# Designing a minibinder for a molybdenum-pterin binding domain

How can a small helical protein cover greasy side chains when charged ones lie right beside them? Burying hydrocarbon generally pays, but taking water away from a charge or an exposed backbone group is costly unless a polar partner replaces it. That was the problem posed by this site on a molybdenum-pterin binding domain-containing protein from Campylobacterales.

Target sequence: MNKLEAKVLKIKSKESLNLVSFSFNSKTLSMISLDLNEEIKEQKKVLLSVKPTNITLAKNFEGFLSSSNRLLGKIANIEIGELLSSVTCDVDGTFIEAIITTNSLEQMNLALEEEIILLFKASDLAILEVLND

The starting binder had 65 residues and met the target with two helices.

Starting design: GLTPEDREKIKKQMELFARQGKAVVKAYKEAGNSKAGLRKVAFMLYVLVNHMEIYAERVQEKANQ

Co-folded model of the target and the binder:
Amino acid sequence: MNKLEAKVLKIKSKESLNLVSFSFNSKTLSMISLDLNEEIKEQKKVLLSVKPTNITLAKNFEGFLSSSNRLLGKIANIEIGELLSSVTCDVDGTFIEAIITTNSLEQMNLALEEEIILLFKASDLAILEVLND
Amino acid sequence: GLTPEDREKIKKQMELFARQGKAVVKAYKEAGNSKAGLRKVAFMLYVLVNHMEIYAERVQEKANQ
Repeated sequence: MNKLEAKVLKIKSKESLNLVSFSFNSKTLSMISLDLNEEIKEQKKVLLSVKPTNITLAKNFEGFLSSSNRLLGKIANIEIGELLSSVTCDVDGTFIEAIITTNSLEQMNLALEEEIILLFKASDLAILEVLND
Repeated sequence: GLTPEDREKIKKQMELFARQGKAVVKAYKEAGNSKAGLRKVAFMLYVLVNHMEIYAERVQEKANQ
């Protein structure tokens, strides 16, 4: 499972929904959540996760994207299956897995060491736990 | 196997899901016959289900240690 160590920046709440921003390797991530654990406050360290199947990979893309979370990484590993392939990306020392169709992998001509953009929605990001110092 | 710390973290998360479920029920009651209110409820369910699915993998990971 993907694990991203981050720090809570801001929490904006409206009617049982919370928009939470995080600092992750000098980038900002966003999450939409229902009620938060009471320990979740600004500056708290947390462990985040996003499903590999909810990560879109992009390169050479022109246009506008609604995905709130965008990370630049480098392809560190590719595991090819018959229908599904796993692409592991190095994002500033954090390894993040995306699962895509093997057809997409081939059409994109993805290769090791290639720069790639990882995209995922704020509604796909979750807090696993609070990290204590 | 699960440490006492892991069991406590899992317990707290289960209690949080229960509170979140109650928030969804409250939103449903407030929606009445409103299309906008029911769309909000559907979105809340999507967010909750996604978080529960991610956390189920975490629990399975800890069980397999």

Nothing here was measured; every structure and every effect on binding is a computational prediction. A script chose the substitutions, and each mutant was compared with the baseline, the best design up to that point.

## 1. E57A

E57, on the binder's second helix, rested against the target's M1. With alanine there, the mutant came out behind in the prediction and was dropped. It could not be placed reliably on the target, so any explanation is tentative, but alanine may have been too short to reach the methionine.

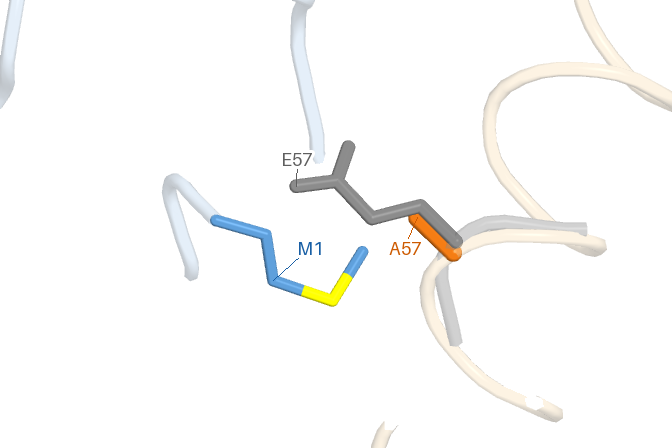
E57A near the target's M1, with the old side chain gray, the new one orange and target residues blue. Here and below, any dashes link polar atoms that lie close in one sampled model; the description keeps to bonds found in a majority of the models.

## 2. E53D + E57R + E61D

Along the second helix, E53 formed a salt bridge with the target's K51, E57 touched its M1, and E61 paired with its K3. The combination was predicted to be harmless but no better, so the baseline stayed. D53 kept its bridge and R57 still met M1, while the shorter D61 lost K3. Position 57 may need length more than a particular charge.

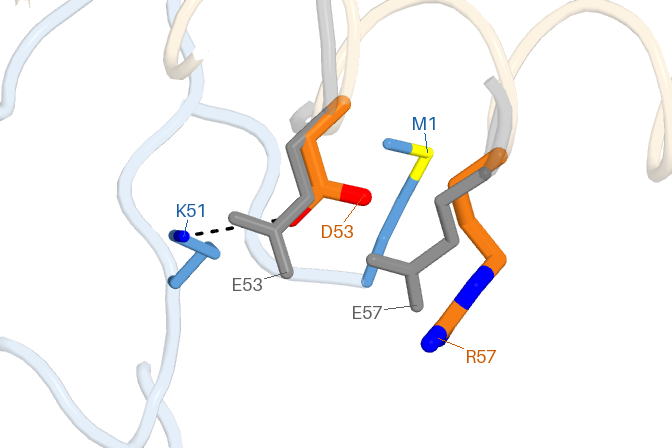
E53D and E57R with the target's M1 and K51.

## 3. R58Y

R58, also on the second helix, touched the target's M1 and L128 and paired with E129, but sat near the positive K3. The calculation strongly favored tyrosine, and this mutant became the baseline. Y58 lay against the target's M1, K3, L47, L128 and E129, and hydrogen-bonded to E129. The ring probably relieved charge repulsion and covered more hydrocarbon, while its hydroxyl still gave the glutamate a partner.

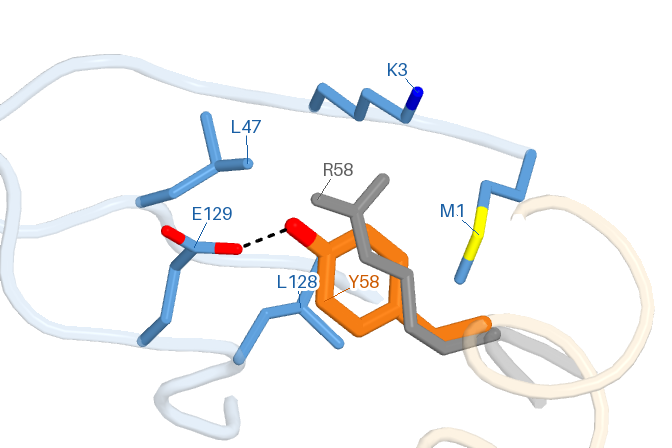
R58Y among the target's M1, K3, L47, L128 and E129.

## 4. E5N + Q20M + F43I

On the first helix, E5 grazed the target's N132, while Q20 touched L34 and D35 and hydrogen-bonded to the D35 backbone. F43, on the second, met the target's L17, I32 and S123. The model rated this mutant far less likely to bind, and it was discarded.

M20 kept the packing but could not make the hydrogen bond, and N5 and I43 had no lasting contacts. The binder's Y46 also let go of the target's S123 and D124. Any of these losses could have contributed.

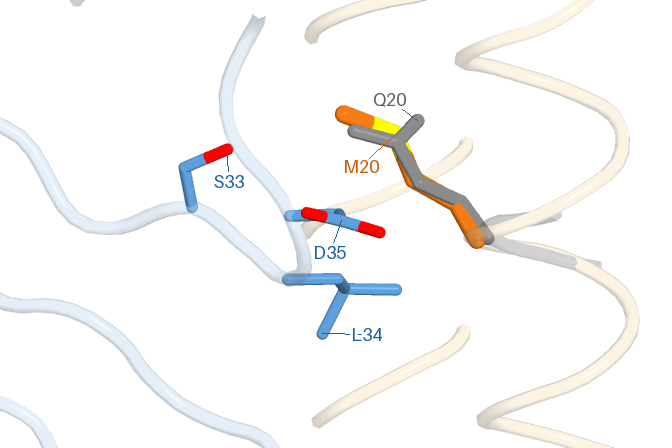
Q20M beside the target's S33, L34 and D35.

## 5. G21Y + A23L + F43L

In the first helix, G21 had no regular partner and A23 brushed the target's S16; F43 still met the target's L17, I32 and S123. This set came out ahead in the prediction, and all three substitutions entered the baseline.

L23 reached the target's D35, Y21 made no stable contact, and L43 only skimmed L17 and S123. The binder's Y46 gained packing against the target's D124. Added packing or a steadier helix without glycine could explain the gain, but no single substitution can claim it.

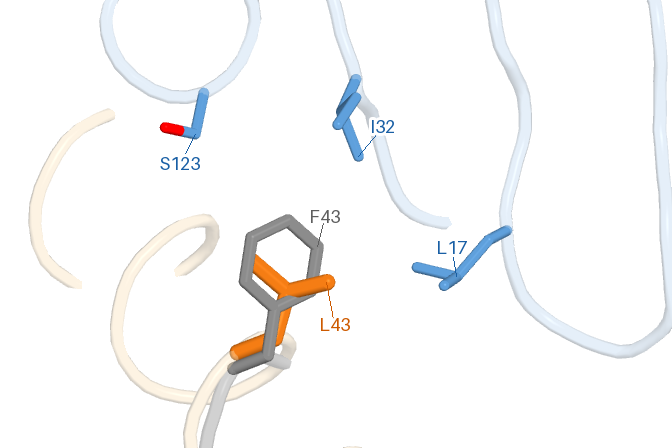
F43L with the target's L17, I32 and S123.

## 6. K40G

K40, on the second helix, made a salt bridge with the target's E15. Glycine was predicted to be severely damaging and was rejected. No dependable pose emerged. Glycine both removes the charge and tends to loosen helices, and either could have mattered.

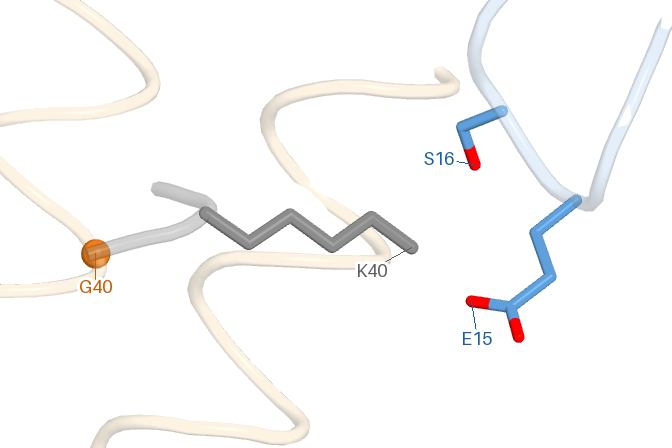
K40G, laid onto the earlier design's pose, near the target's E15 and S16.

## 7. K9Y + L16S + L23I

These first-helix substitutions replaced K9, which paired with the target's E129; L16, which lay across D35, L36 and N37; and L23, which met D35. The mutant fell far behind in the prediction and was set aside.

Y9 and I23 made only glancing contacts. S16 of the binder hydrogen-bonded to the target's D35, but the leucine's packing was gone, as was Q20's backbone bond. The new polar link apparently could not repay the combined losses.

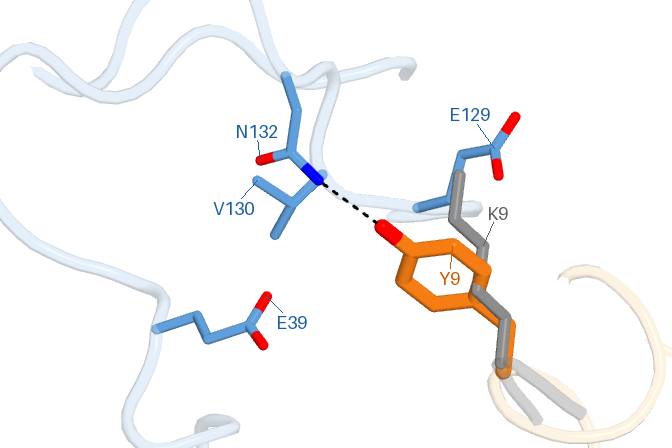
K9Y near the target's E39, E129, V130 and N132.

## 8. K9Q + R19S + Q20N

K9 bridged to the target's E129, and R19 to its D35 and E38, while Q20 touched L34 and bonded to the D35 backbone. The changes were predicted to be tolerated, with no real gain, and were not kept.

Q9 and S19 lost their partners, but N20 preserved the backbone hydrogen bond. These first-helix salt bridges therefore looked dispensable, perhaps because water competes well for exposed charges.

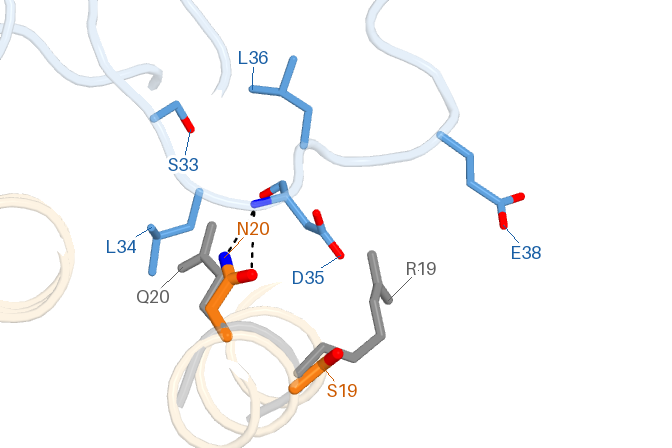
Q20N and R19S with the target's S33, L34, D35, L36 and E38.

## 9. L23M + L43R + E53T

L23 rested on the target's D35, L43 lightly touched L17 and S123, and E53 paired with K51. The calculation heavily disfavored this mutant, leaving the baseline in place.

M23 reached the target's S16 as well as D35, but R43 found no partner, and T53 touched K51 without a salt bridge. The binder's Y46 lost its contacts too, so several causes were plausible.

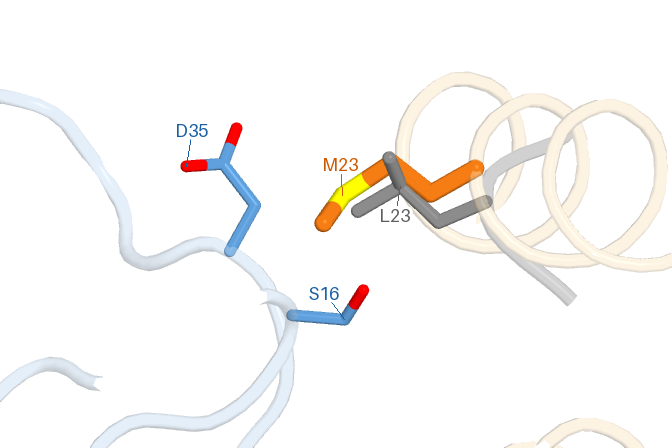
L23M next to the target's S16 and D35.

## 10. L23G + I54N + K62R

L23 met the target's D35. On the second helix, I54 lay against the target's S49 and K51, and K62 paired with E129. By the model, the mutant was much less likely to bind, and it went no further.

G23 and R62 held no steady contacts, and the binder's Y46 again disengaged. N54 of the binder hydrogen-bonded to the target's S49 and touched A126, but left K51. Lost packing and a helix softened by glycine may both have counted.

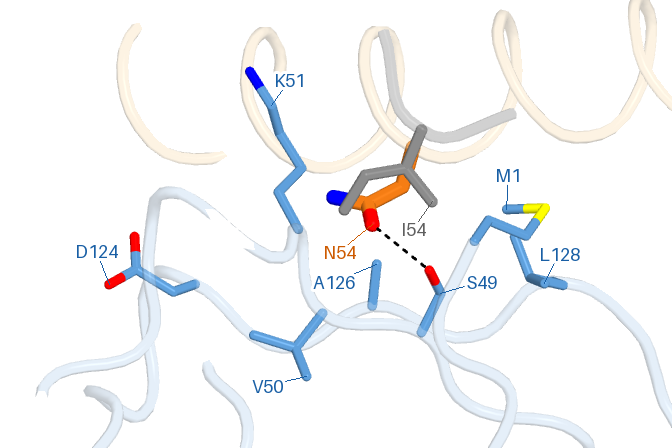
I54N amid the target's M1, S49, V50, K51, D124, A126 and L128.

## 11. V24I + H51S + E61V

V24, on the first helix, grazed the target's L34. The binder's H51 sat against the target's A126 and hydrogen-bonded to the I127 backbone, while E61 touched M1 and paired with K3. Together the substitutions were predicted to be very harmful and were dropped.

I24 gained packing with L34, but S51 barely reached A126 and V61 kept only M1. Losing the backbone bond and the salt bridge probably outweighed the extra hydrocarbon.

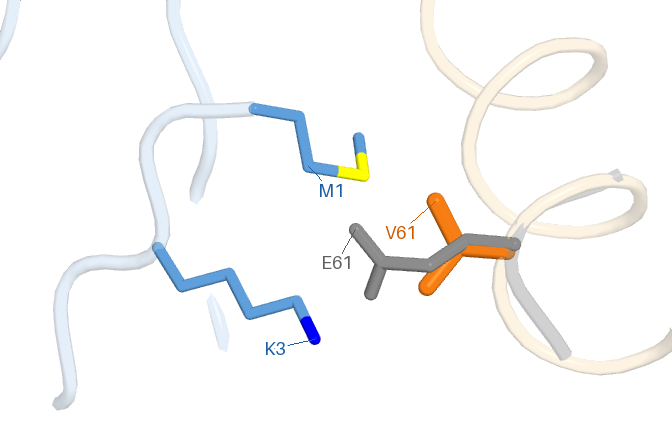
E61V with the target's M1 and K3.

## 12. E53T

E53 both leaned on the target's K51 and paired with its charge. Threonine alone put the design far behind in the prediction, and the glutamate stayed.

T53 still touched the lysine, so the missing salt bridge was the likeliest cause. That fits the tolerance of aspartate in mutant 2, and this substitution could by itself account for the drop in mutant 9.

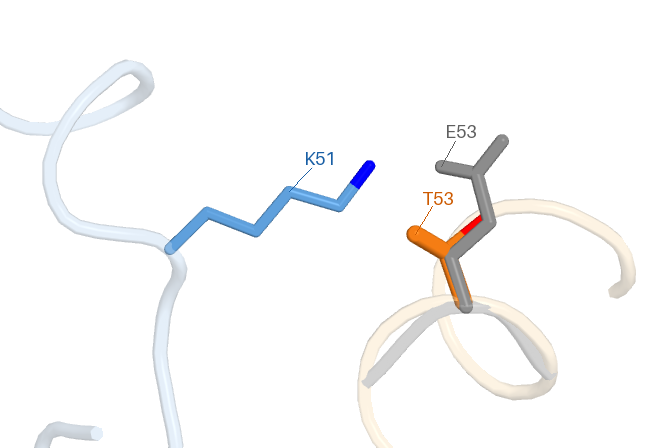
E53T beside the target's K51.

## 13. V24Y + Y46F + E61D

V24 skimmed the target's L34. Y46, on the second helix, lay against S123 and D124 and hydrogen-bonded to D124, while E61 met M1 and K3. The calculation disfavored the set, and it was not adopted.

Y24 found no stable contact, and D61 kept both partners this time. F46, lacking a hydroxyl, retained only S123. That lost bond is a reasonable suspect, although the binder's E53 and I54 also lost some packing.

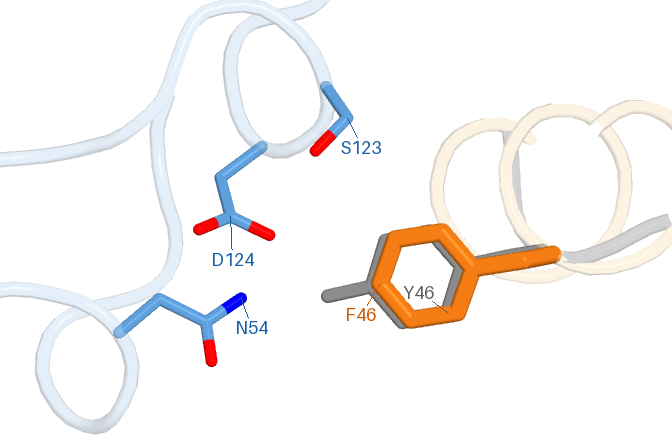
Y46F near the target's N54, S123 and D124.

## 14. Q60E

Q60, on the second helix, had no consistent contact with the target. Glutamate was predicted to be harmful and was left out. E60 had no partner either, so contacts do not explain the result. Repulsion from the binder's nearby E57 and E61 is one possibility.

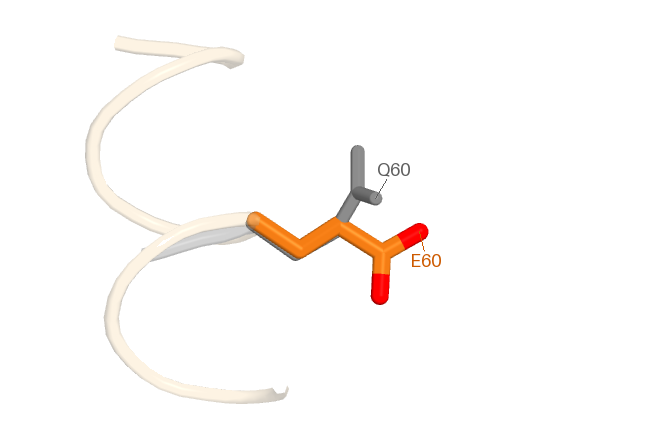
Q60E, with no target residue close enough to draw.

## 15. I54E

I54 lay against the target's S49 and K51. With glutamate, the design was less likely to bind, by the model, and the baseline held.

E54 touched both residues and hydrogen-bonded to S49, yet made no salt bridge with K51, and the binder's K62 lost its bridge to the target's E129. As with asparagine in mutant 10, a bond to the serine may not have covered the cost of burying a polar group.

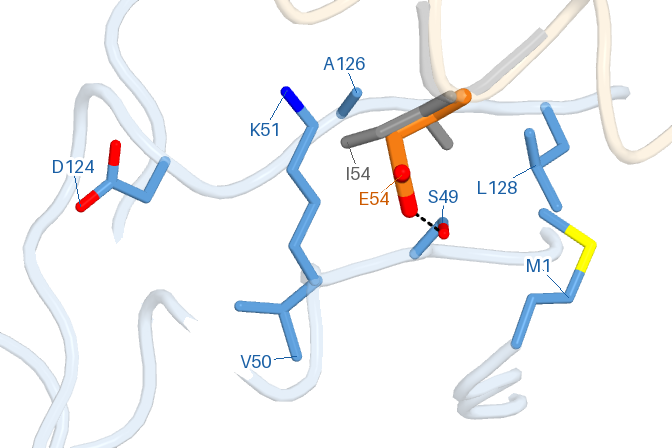
I54E amid the target's M1, S49, V50, K51, D124, A126 and L128.

## 16. K22E

K22, on the first helix, made no lasting contact with the target. Reversing its charge was predicted to be advantageous, and the mutant became the baseline.

E22 also stayed clear of the target, though the binder's V47 gained contact with the target's S123. The contacts offer little explanation; a better charge balance within the lysine-rich binder might have helped.

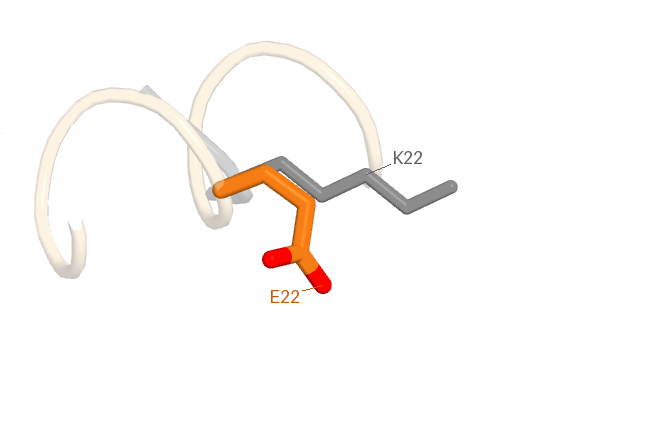
K22E, with no target residue near enough to show.

## 17. R19F + L23F + V47A

R19 and L23 both met the target's D35, the arginine through a salt bridge. V47, midway along the second helix, nestled against the target's I32 and S123. This mutant was strongly disfavored by the calculation and was discarded.

Its pose was too uncertain to read. Alanine may have left a gap, or the phenylalanines may have crowded the target's aspartate.

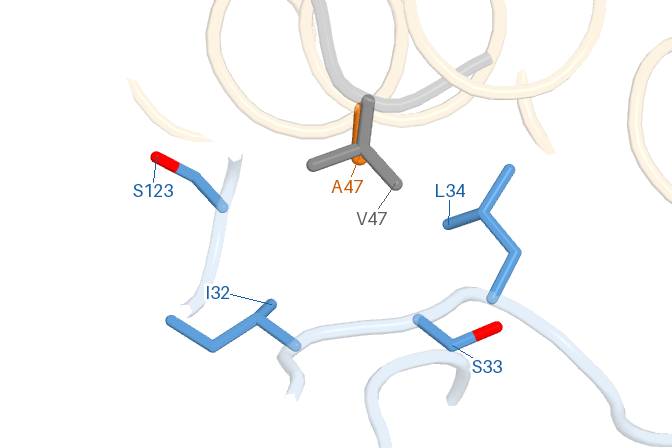
V47A with the target's I32, S33, L34 and S123.

## 18. V47E + E53R + Y55E

On the second helix, V47 touched the target's I32 and S123, E53 paired with K51, and Y55 brushed L128. The changes were predicted to be highly damaging and were rejected.

No trustworthy pose was found. Plausibly, E47 put a charge against hydrocarbon and R53 repelled the target's lysine, but their effects cannot be separated from that of E55.

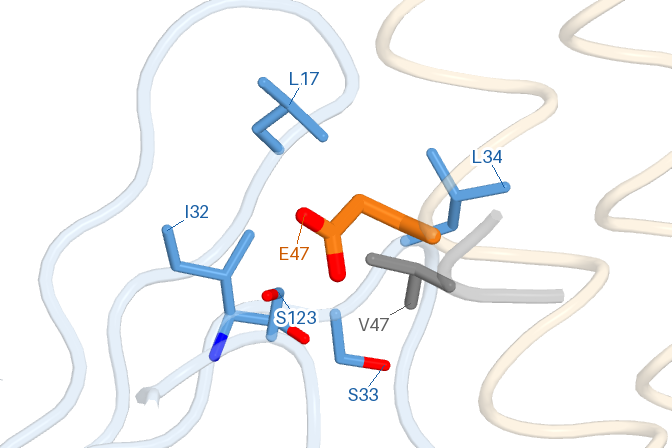
V47E with the target's L17, I32, S33, L34 and S123.

## What this target wants

The best design was mutant 16, carrying G21Y + K22E + A23L + F43L + R58Y. It came out far ahead of the start in the prediction, with a confidently modelled interface.

Final design: GLTPEDREKIKKQMELFARQYELVVKAYKEAGNSKAGLRKVALMLYVLVNHMEIYAEYVQEKANQ

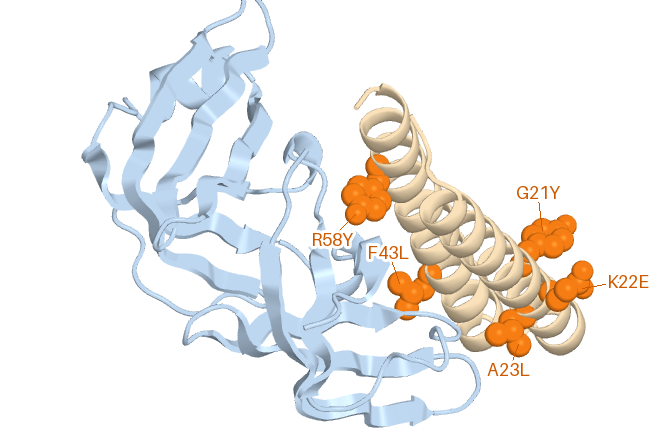
The final complex, with the target pale blue, the binder pale orange and side chains that differ from the start as orange spheres.

The predictions favor an interface carried mainly by the binder's second helix. Single substitutions gave the clearest support: tyrosine at 58 between the target's M1, L128 and E129, an acid at 53 facing its K51, and lysine rather than glycine at 40 facing its E15. They also favor isoleucine over glutamate at 54, and something longer than alanine at 57.

Combined substitutions suggest, less firmly, keeping the binder's V47 against the target's I32, and the hydrogen bonds from Y46 to the target's D124 and from H51 to its I127 backbone. On the first helix, the predictions lean toward leucines at 16 and 23 and an amide at 20, all around the target's D35. The salt bridges at binder positions 9 and 19 seemed optional.

The calculations argue against glycine at helical contact positions, a positive charge at 58 beside the target's K3, and trading hydrophobic packing for a lone hydrogen bond. Even charges off the interface mattered to the model, which favored glutamate at binder position 22 and disfavored it at 60.